# Designing a minibinder for a SnoaL-like domain-containing protein

The target is a SnoaL-like domain-containing protein from Pseudomonadota.

Target sequence: MTTTQLDDTARNIAVTKALFLAFGAKDIPAILEFLHPEAVIEFYGPTTIPYAGIYRGKDKCERFFERVLSSVDIHQFDAEEFIAERDKVVVTGHLNLTARSTGRSIDSDFVHVITLKDRKWLRFRDFMNTSVAVAAFS

Starting minibinder: SEEEQIKSILRKAKELAKRVEKQPPFDRELLKRLLKFGAKVKDFKIKKQNIQDIQDLLAFVEREMNQ

Predicted complex (target, then binder):
């Protein structure tokens, strides 16, 4: 492993931890500082989940975070493992939310697959147990 | 105690912020962005994971400036 590769993975983890901290503080402006201008966010699930779909570019990515924060109350959103290699960070963790529209719970593990470029998130693939999210928003 | 950890984080973030302004580190803007989390430590819920993550960010910033 070269010095440059080591520096890149440590730096990518630091950026990712900062973004999770900003999300936990509900600080959308701080989140956007860590997004690449061409960032794409992908939440895989049906439109029953208000924040599902593909969000291309910073303006649309801002919309994703706005929809998440307006749709749920967050009780737990813990990043537990950070696995970094080359330009990617995979984060595993656990979330516990309440869907505001119904008052129903969403309790799920999650996996985030993040591609970074120029020390910013370029691609964010958001995986979780969408069956419980669909049930909560139904 | 978490109160002592918060005081230590604030002191370290202030120290590193002064250093980053004096030195032209490889990625000054990234390091300044990360240091904001130390300066704003009181704005986060006080729990072990948040404190540890902020401490890790400050340690990372210091390592980058020392290389």
């Amino acid at each position: 492993m070269t010095t440059t590769q080591l520096d890149d993975t440590a730096r990518n983890i630091a950026v990712t931890k900062a973004l999770f901290l900003a999300f936990g503080a509900k600080d959308i402006p701080a989140i956007l500082e860590f997004l690449h201008p061409e960032a794409v966010i992908e939440f895989y699930g049906p439109t029953t989940i208000p924040y599902a779909g593909i969000y291309r570019g910073k303006d649309k990515c801002e919309r994703f975070f706005e929809r998440v924060l307006s749709s749920v109350d967050i009780h737990q959103f813990d990043a537990e493992e950070f696995i970094a290699e080359r330009d990617k960070v995979v984060v595993t963790g656990h979330l516990n939310l309440t869907a505001r529209s119904t008052g129903r719970s969403i309790d799920s593990d999650f996996v985030h697959v993040i591609t970074l470029k120029d020390r910013k998130w370029l691609r964010f693939r958001d995986f979780m147990n969408t069956s419980v999210a669909v049930a909560a928003f139904s | 105690s978490e109160e002592e950890q918060i005081k230590s984080i604030l002191r370290k973030a202030k120290e590193l912020a002064k250093r980053v302004e004096k030195q032209p580190p490889f990625d000054r803007e990234l390091l300044k962005r990360l240091l904001k989390f130390g300066a704003k430590v009181k704005d986060f819920k006080i729990k072990k994971q948040n404190i540890q993550d902020i401490q890790d960010l400050l340690a990372f910033v210091e390592r980058e400036m020392n290389q």

All structures here, and all judgments of stronger or weaker binding, are computed rather than measured.

## The middle of the binder's third helix

Can you tell whether L57M improves or worsens binding? It is predicted to worsen it greatly. In the starting design, our first reference, binder L57 packs against A14 and A18 on a target helix. Methionine is also hydrophobic, but longer and more flexible, and this variant has no reliable bound pose. Leucine's compact, branched tip may fit the shallow alanine surface better.

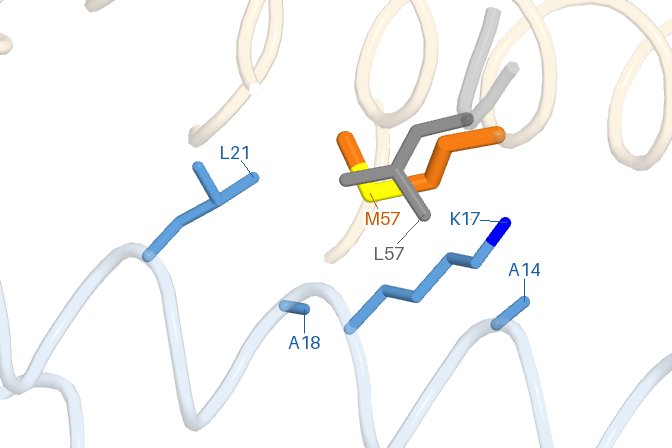
L57M beside target A14, K17, A18 and L21, with the old side chain gray, the new one orange and target residues blue. The close-ups each come from a single predicted structure, whose polar contacts are dashed; some don't hold up in repeat predictions, and the text doesn't count them.

Is it true that L57N changes binding very little? No, predicted binding deteriorates sharply. Asparagine is close to leucine in size, but would offer a polar amide to the methyl groups of target A14 and A18, which cannot hydrogen-bond with it. That mismatch is only an inference, since the binder cannot be placed with confidence.

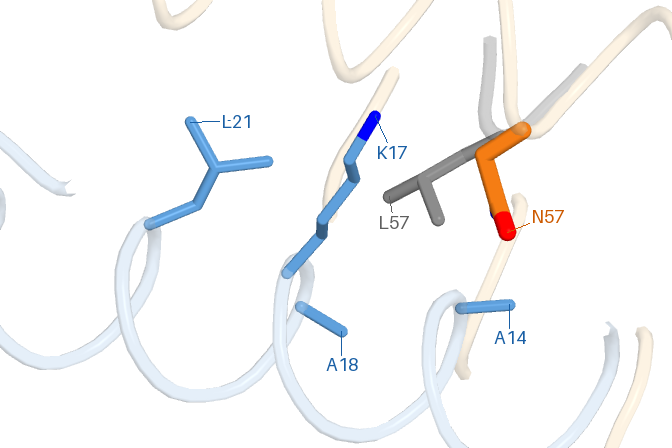
L57N, laid onto the earlier design's pose, with target A14, K17, A18 and L21.

Does L57Y give better affinity than the reference? No, the expected affinity is far poorer, again without a dependable pose. A tyrosine ring may be too bulky for the space over target A14 and A18. Taken together, these variants suggest that both leucine's shape and its nonpolar character matter, and L57 stays.

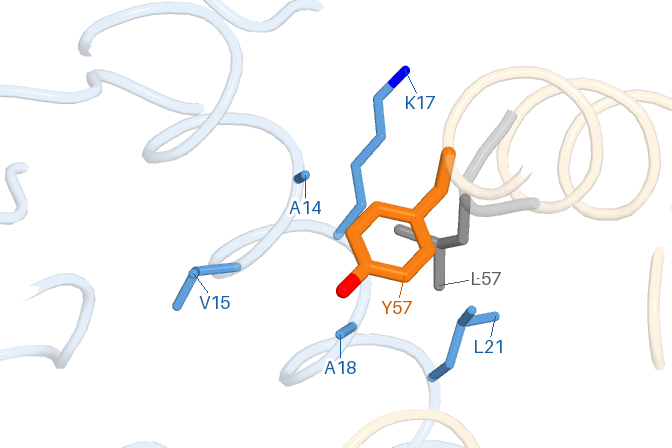
L57Y with target A14, V15, K17, A18 and L21.

## Around the target's arginines

Does F26G reduce binding? No, it is predicted to increase it. Binder F26, at the start of the second helix, has no lasting contact with the target, and glycine there only grazes target R119. The contacts do not explain the gain, though a more flexible backbone might help nearby residues settle. This variant becomes the reference.

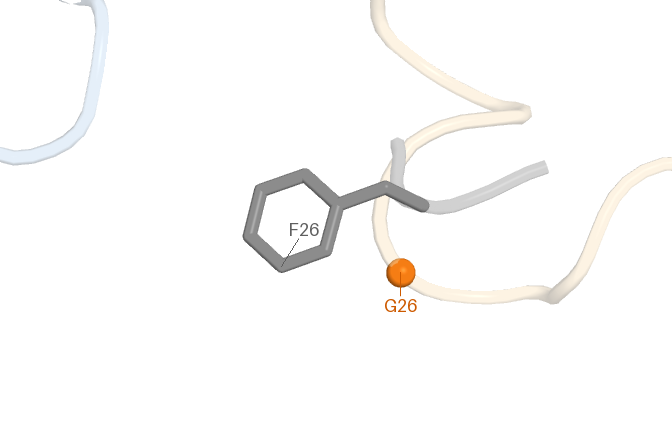
F26G, with the old binder laid onto the new pose and no target residue near enough to draw.

What does D27E+F60L do to binding strength? Computed strength falls steeply. In the reference, binder D27 forms a salt bridge with target R119, while F60, on the binder's third helix, lies across target A10, R11 and A14. The variant yields no trustworthy pose. Glutamate keeps the charge but extends its reach, and leucine gives up a broad aromatic face, so either substitution could be responsible.

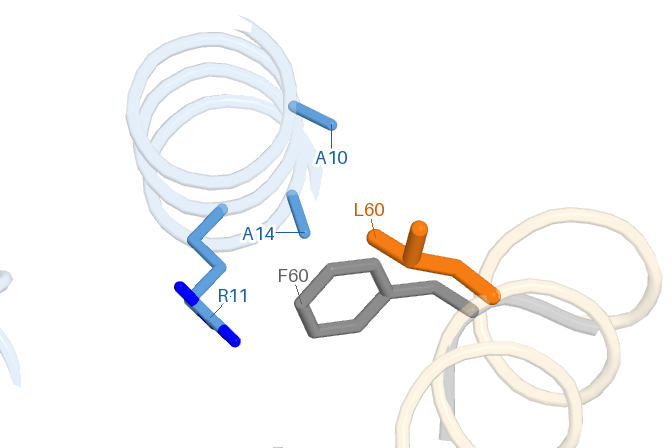
The F60L substitution with target A10, R11 and A14.

## Along the second helix and into the loop

Is F37E an upgrade or a downgrade? It is a predicted downgrade. Binder F37 sits in a hydrophobic patch made of target A18, L21, A22 and F34. Glutamate loses touch with L21 and brings a charge against the rest, which is probably costly. Binder K40 gains a salt bridge with target D27, but binder K36 loses its bridge with target E33.

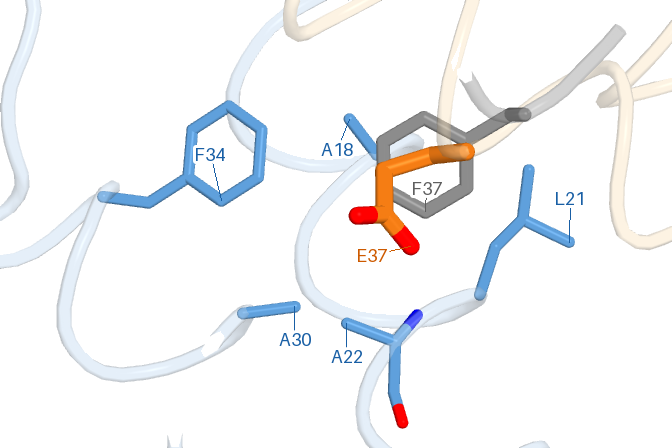
F37E with target A18, L21, A22, A30 and F34.

Does F44Y improve binding or worsen it? In the prediction, it improves it. Binder F44, late in the second helix, rests on target L21 and A25. Tyrosine keeps that packing and also reaches target D27, forming a hydrogen bond. A ring with a polar tip seems well suited to a spot where nonpolar surface meets an acid.

Elsewhere, binder R33 gains a hydrogen bond to the backbone of target R119 and packs against target K120, while binder D27 pairs with target R11. Binder K47 and D56 lose their salt bridges to target D78 and K17, and binder L57 loses contact with target A14. F44Y joins F26G in the reference.

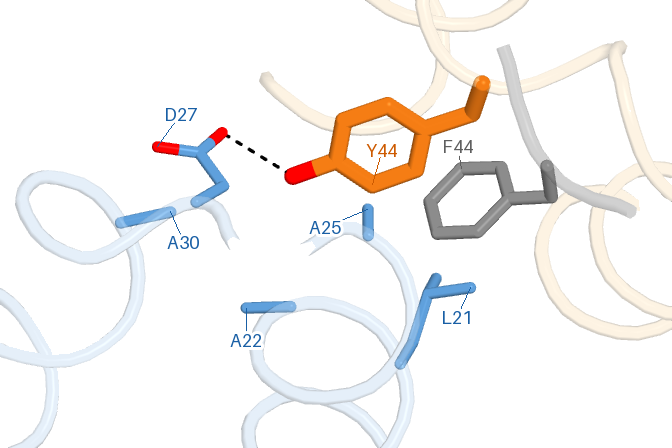
F44Y with target L21, A22, A25, D27 and A30.

Is it true that R33D+L34I leaves binding much as it was? No, modelled binding deteriorates badly. Binder R33 lies against target E33, F34 and K120 and bonds to the R119 backbone. The short aspartate keeps only the F34 packing and puts a negative charge near target E33. Next door, binder L34 packs against target F34, whereas isoleucine only brushes that residue and A14. Charge repulsion is a plausible cause, but the variant does not separate the substitutions.

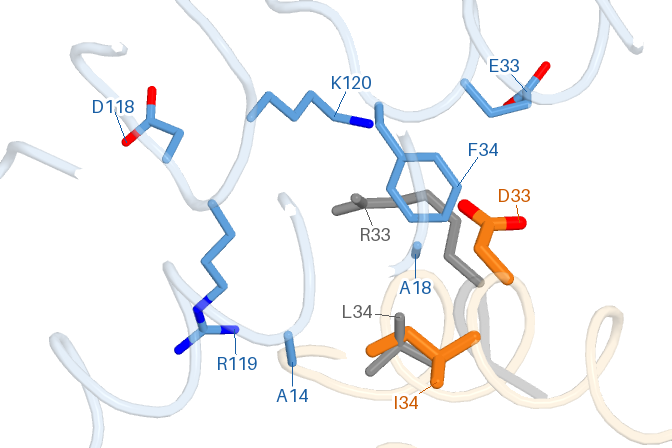
R33D+L34I with target A14, A18, E33, F34, D118, R119 and K120.

Does Q49E give the binder better affinity? No, predicted affinity is much poorer. Position 49 lies in the loop between the binder's second and third helices, and neither glutamine nor glutamate holds a steady target contact in this comparison. Binder Y44 loses its packing against target L21, while binder F37, I54 and L57 gain contacts. These shifts do not account for so large a drop.

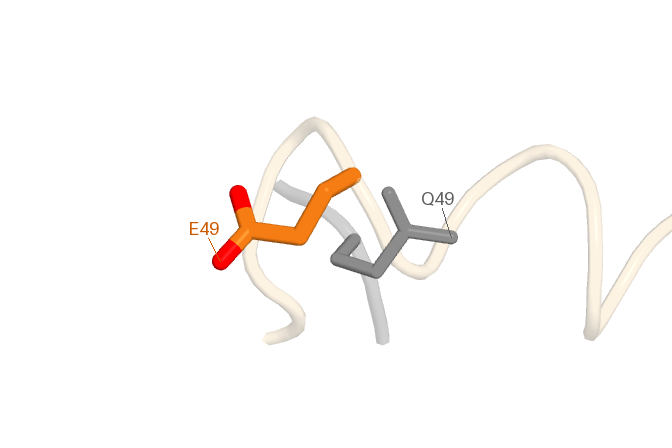
Q49E, with no target residue near enough to draw.

Does F37I reduce binding? Yes, a reduction is predicted. Isoleucine still meets target A18, L21 and F34, but misses A22, and binder R33 loses its hold on target R119 and K120. With both glutamate and isoleucine falling short, the patch appears to prefer a side chain that is broad as well as hydrophobic.

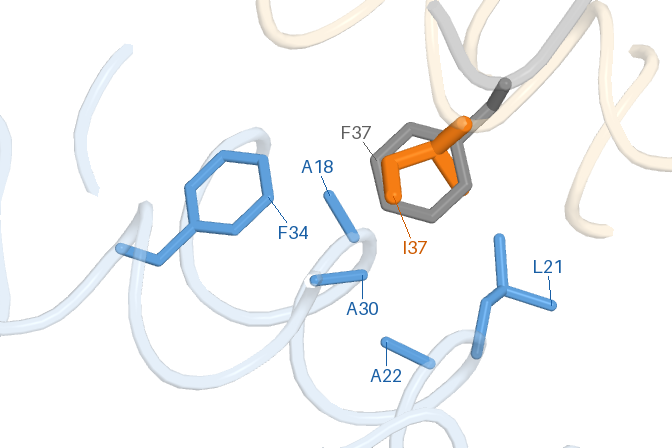
F37I with target A18, L21, A22, A30 and F34.

How does D27Q+L34F affect binding strength? Predicted strength decreases greatly. Neutral glutamine at binder position 27 gives up the salt bridge with target R11 and only skims target R119. Phenylalanine at binder position 34 reaches further than leucine, touching target A14, V15 and A18 as well as target F34. Yet binder R33 lets go of target R119 and K120. The ring may displace the helix, though the loss cannot be assigned to it alone.

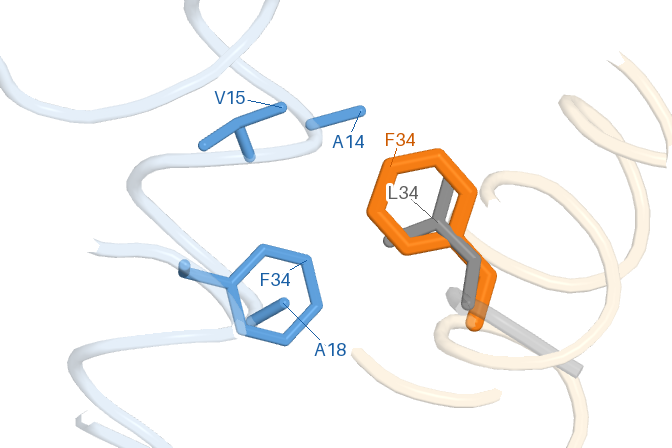
The binder's L34F substitution with target A14, V15, A18 and F34.

Is L34M an upgrade or a downgrade? The computed result is a downgrade. Methionine trades leucine's contact with target F34 for target A14 and V15. The salt bridge from binder D27 to target R11 disappears, as do binder R33's contacts with target R119 and K120. Leucine may be useful partly because it leaves its neighbours well placed.

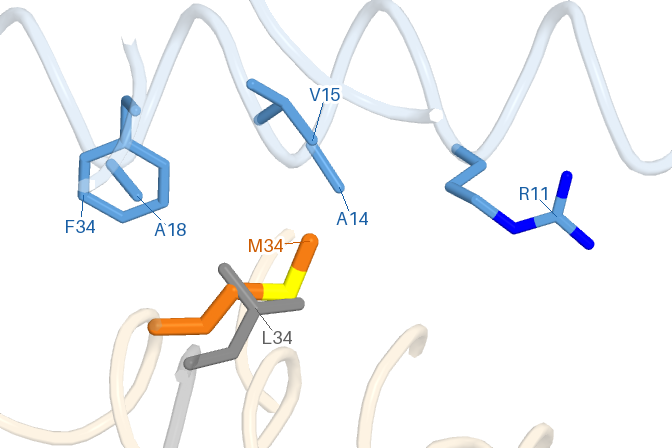
L34M with target R11, A14, V15, A18 and F34.

## The rim and centre of the interface

Can you tell whether D53V helps or harms binding? It is expected to harm it. Binder D53, early in the third helix, touches target L21, and valine does the same, while binder L57 regains target A14. A nonpolar side chain looks like a natural partner for leucine, so the contacts leave this result unexplained.

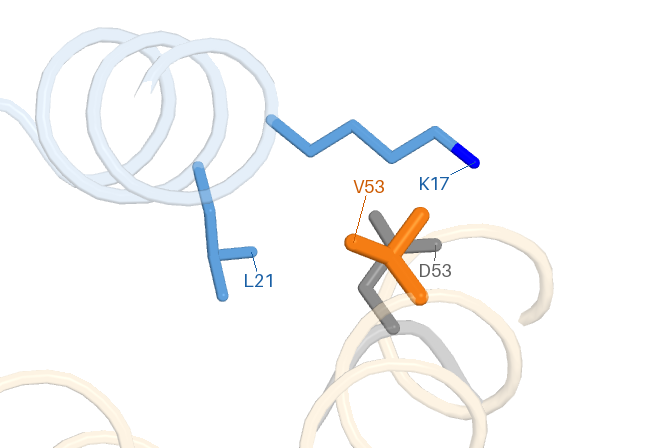
D53V with target K17 and L21.

Is it true that D27S+D53G makes little difference? No, predicted binding improves. Serine at binder position 27 loses the packing and salt bridge with target R11, and glycine at position 53 hardly reaches target L21. Lost contacts offer no clear reason for a gain. Removing the acids might lower the cost of shedding water on binding, but valine also removes the charge at 53 and fares worse, so that cannot be a general rule. Neither substitution can take the credit alone, and both enter the reference.

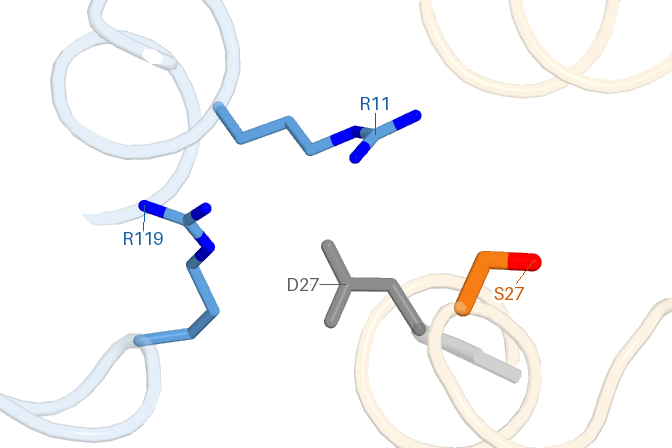
The binder's D27S substitution with target R11 and R119.

Does L34F+M65I give better affinity than this reference? No, modelled affinity is poorer. Phenylalanine at binder position 34 again adds target A14, V15 and A18 to the contact with target F34, while binder Y44 loses a contact with target A22. Position 65, on the binder's third helix, makes no stable target contact with either side chain. L34F is never tested alone, but its extra packing accompanies a loss in both variants that carry it.

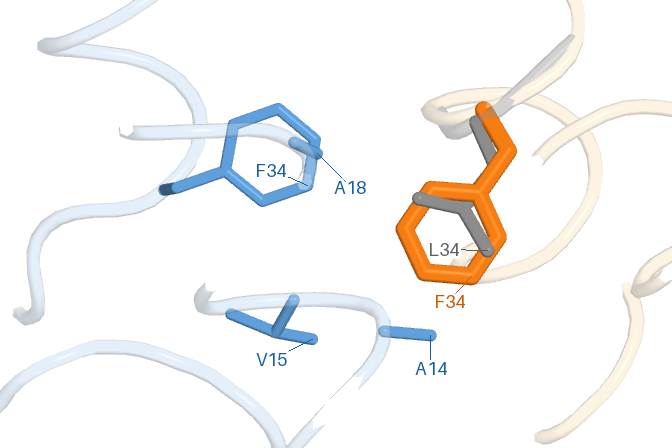
L34F on the binder, beside target A14, V15, A18 and F34.

Does N50I+F60E reduce binding? Yes, the predicted reduction is large, and no convincing pose emerges. In the reference, the binder's loop residue N50 only brushes target L21, while binder F60 covers target A10, R11 and A14. Glutamate could in principle pair with that arginine, but it is a poor stand-in for a ring lying on alanines. Either substitution, or both, may be at fault.

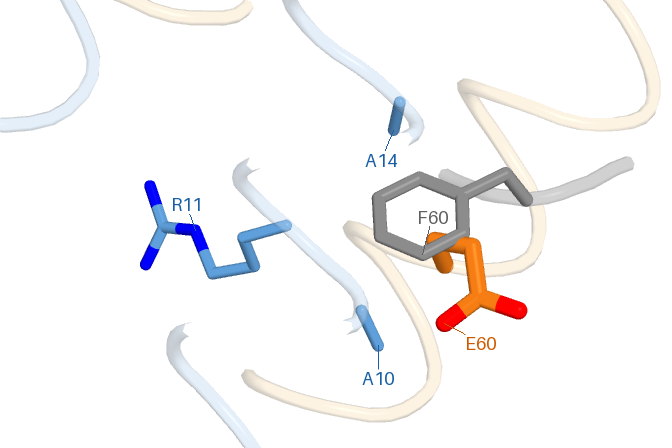
The F60E substitution with target A10, R11 and A14.

What is the impact of N50I by itself? Computed binding strength decreases sharply, and the bound pose is again uncertain. The faint contact between binder N50 and target L21 does not explain this. Asparagine can adopt backbone turns that the β-branched isoleucine resists, so it may set the shape of the loop. Because N50I is enough to cause a large loss, the previous variant says little about F60E.

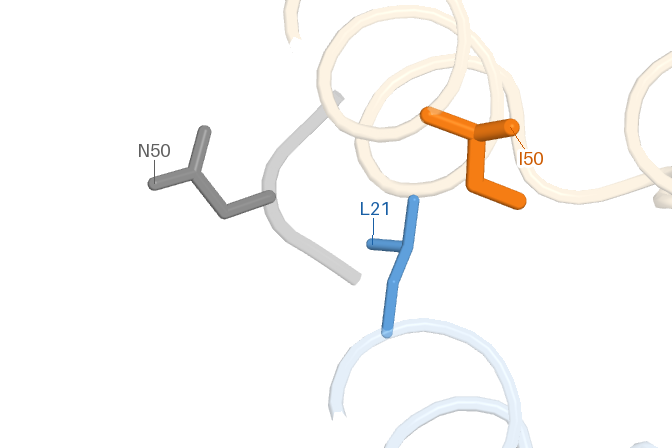
N50I, laid onto the earlier design's pose, with target L21.

## The interface as a whole

The best design carries F26G+D27S+F44Y+D53G and is predicted to bind far better than the start.

Final sequence: SEEEQIKSILRKAKELAKRVEKQPPGSRELLKRLLKFGAKVKDYKIKKQNIQGIQDLLAFVEREMNQ

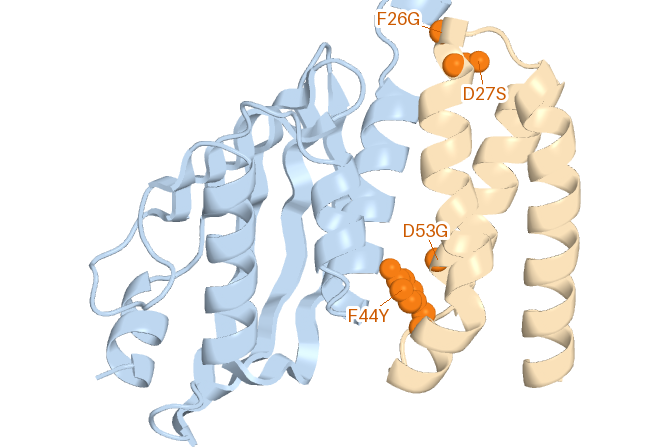
The final complex, with the target pale blue, the binder pale orange and the side chains that differ from the start shown as orange spheres.

The predictions favor a closely fitted hydrophobic face against the target's alanine-rich helical surface. On the binder, that means phenylalanine at 37 over target A18, L21, A22 and F34, leucine at 57 against target A18, and leucine at 34 against target F34. Binder F60 covers target A10, R11 and A14, though its contribution is never isolated.

Around that face, they favor polar groups that reach a partner, most clearly tyrosine at 44 with its hydrogen bond to target D27. The best design also keeps binder R33 bonded to the backbone of target R119, and binder K36, K40 and E64 form salt bridges with target E33, D27 and R11, respectively. Small residues suit binder position 26 and, as a pair, positions 27 and 53.

The predictions disfavor a charged or smaller side chain at binder position 37, a longer, bulkier or polar one at 57, methionine at 34 and valine at 53. Less certainly, they argue against a ring at 34 or an acid facing target E33. They also favor keeping the binder's loop residues Q49 and N50, where substitutions are costly despite little contact with the target.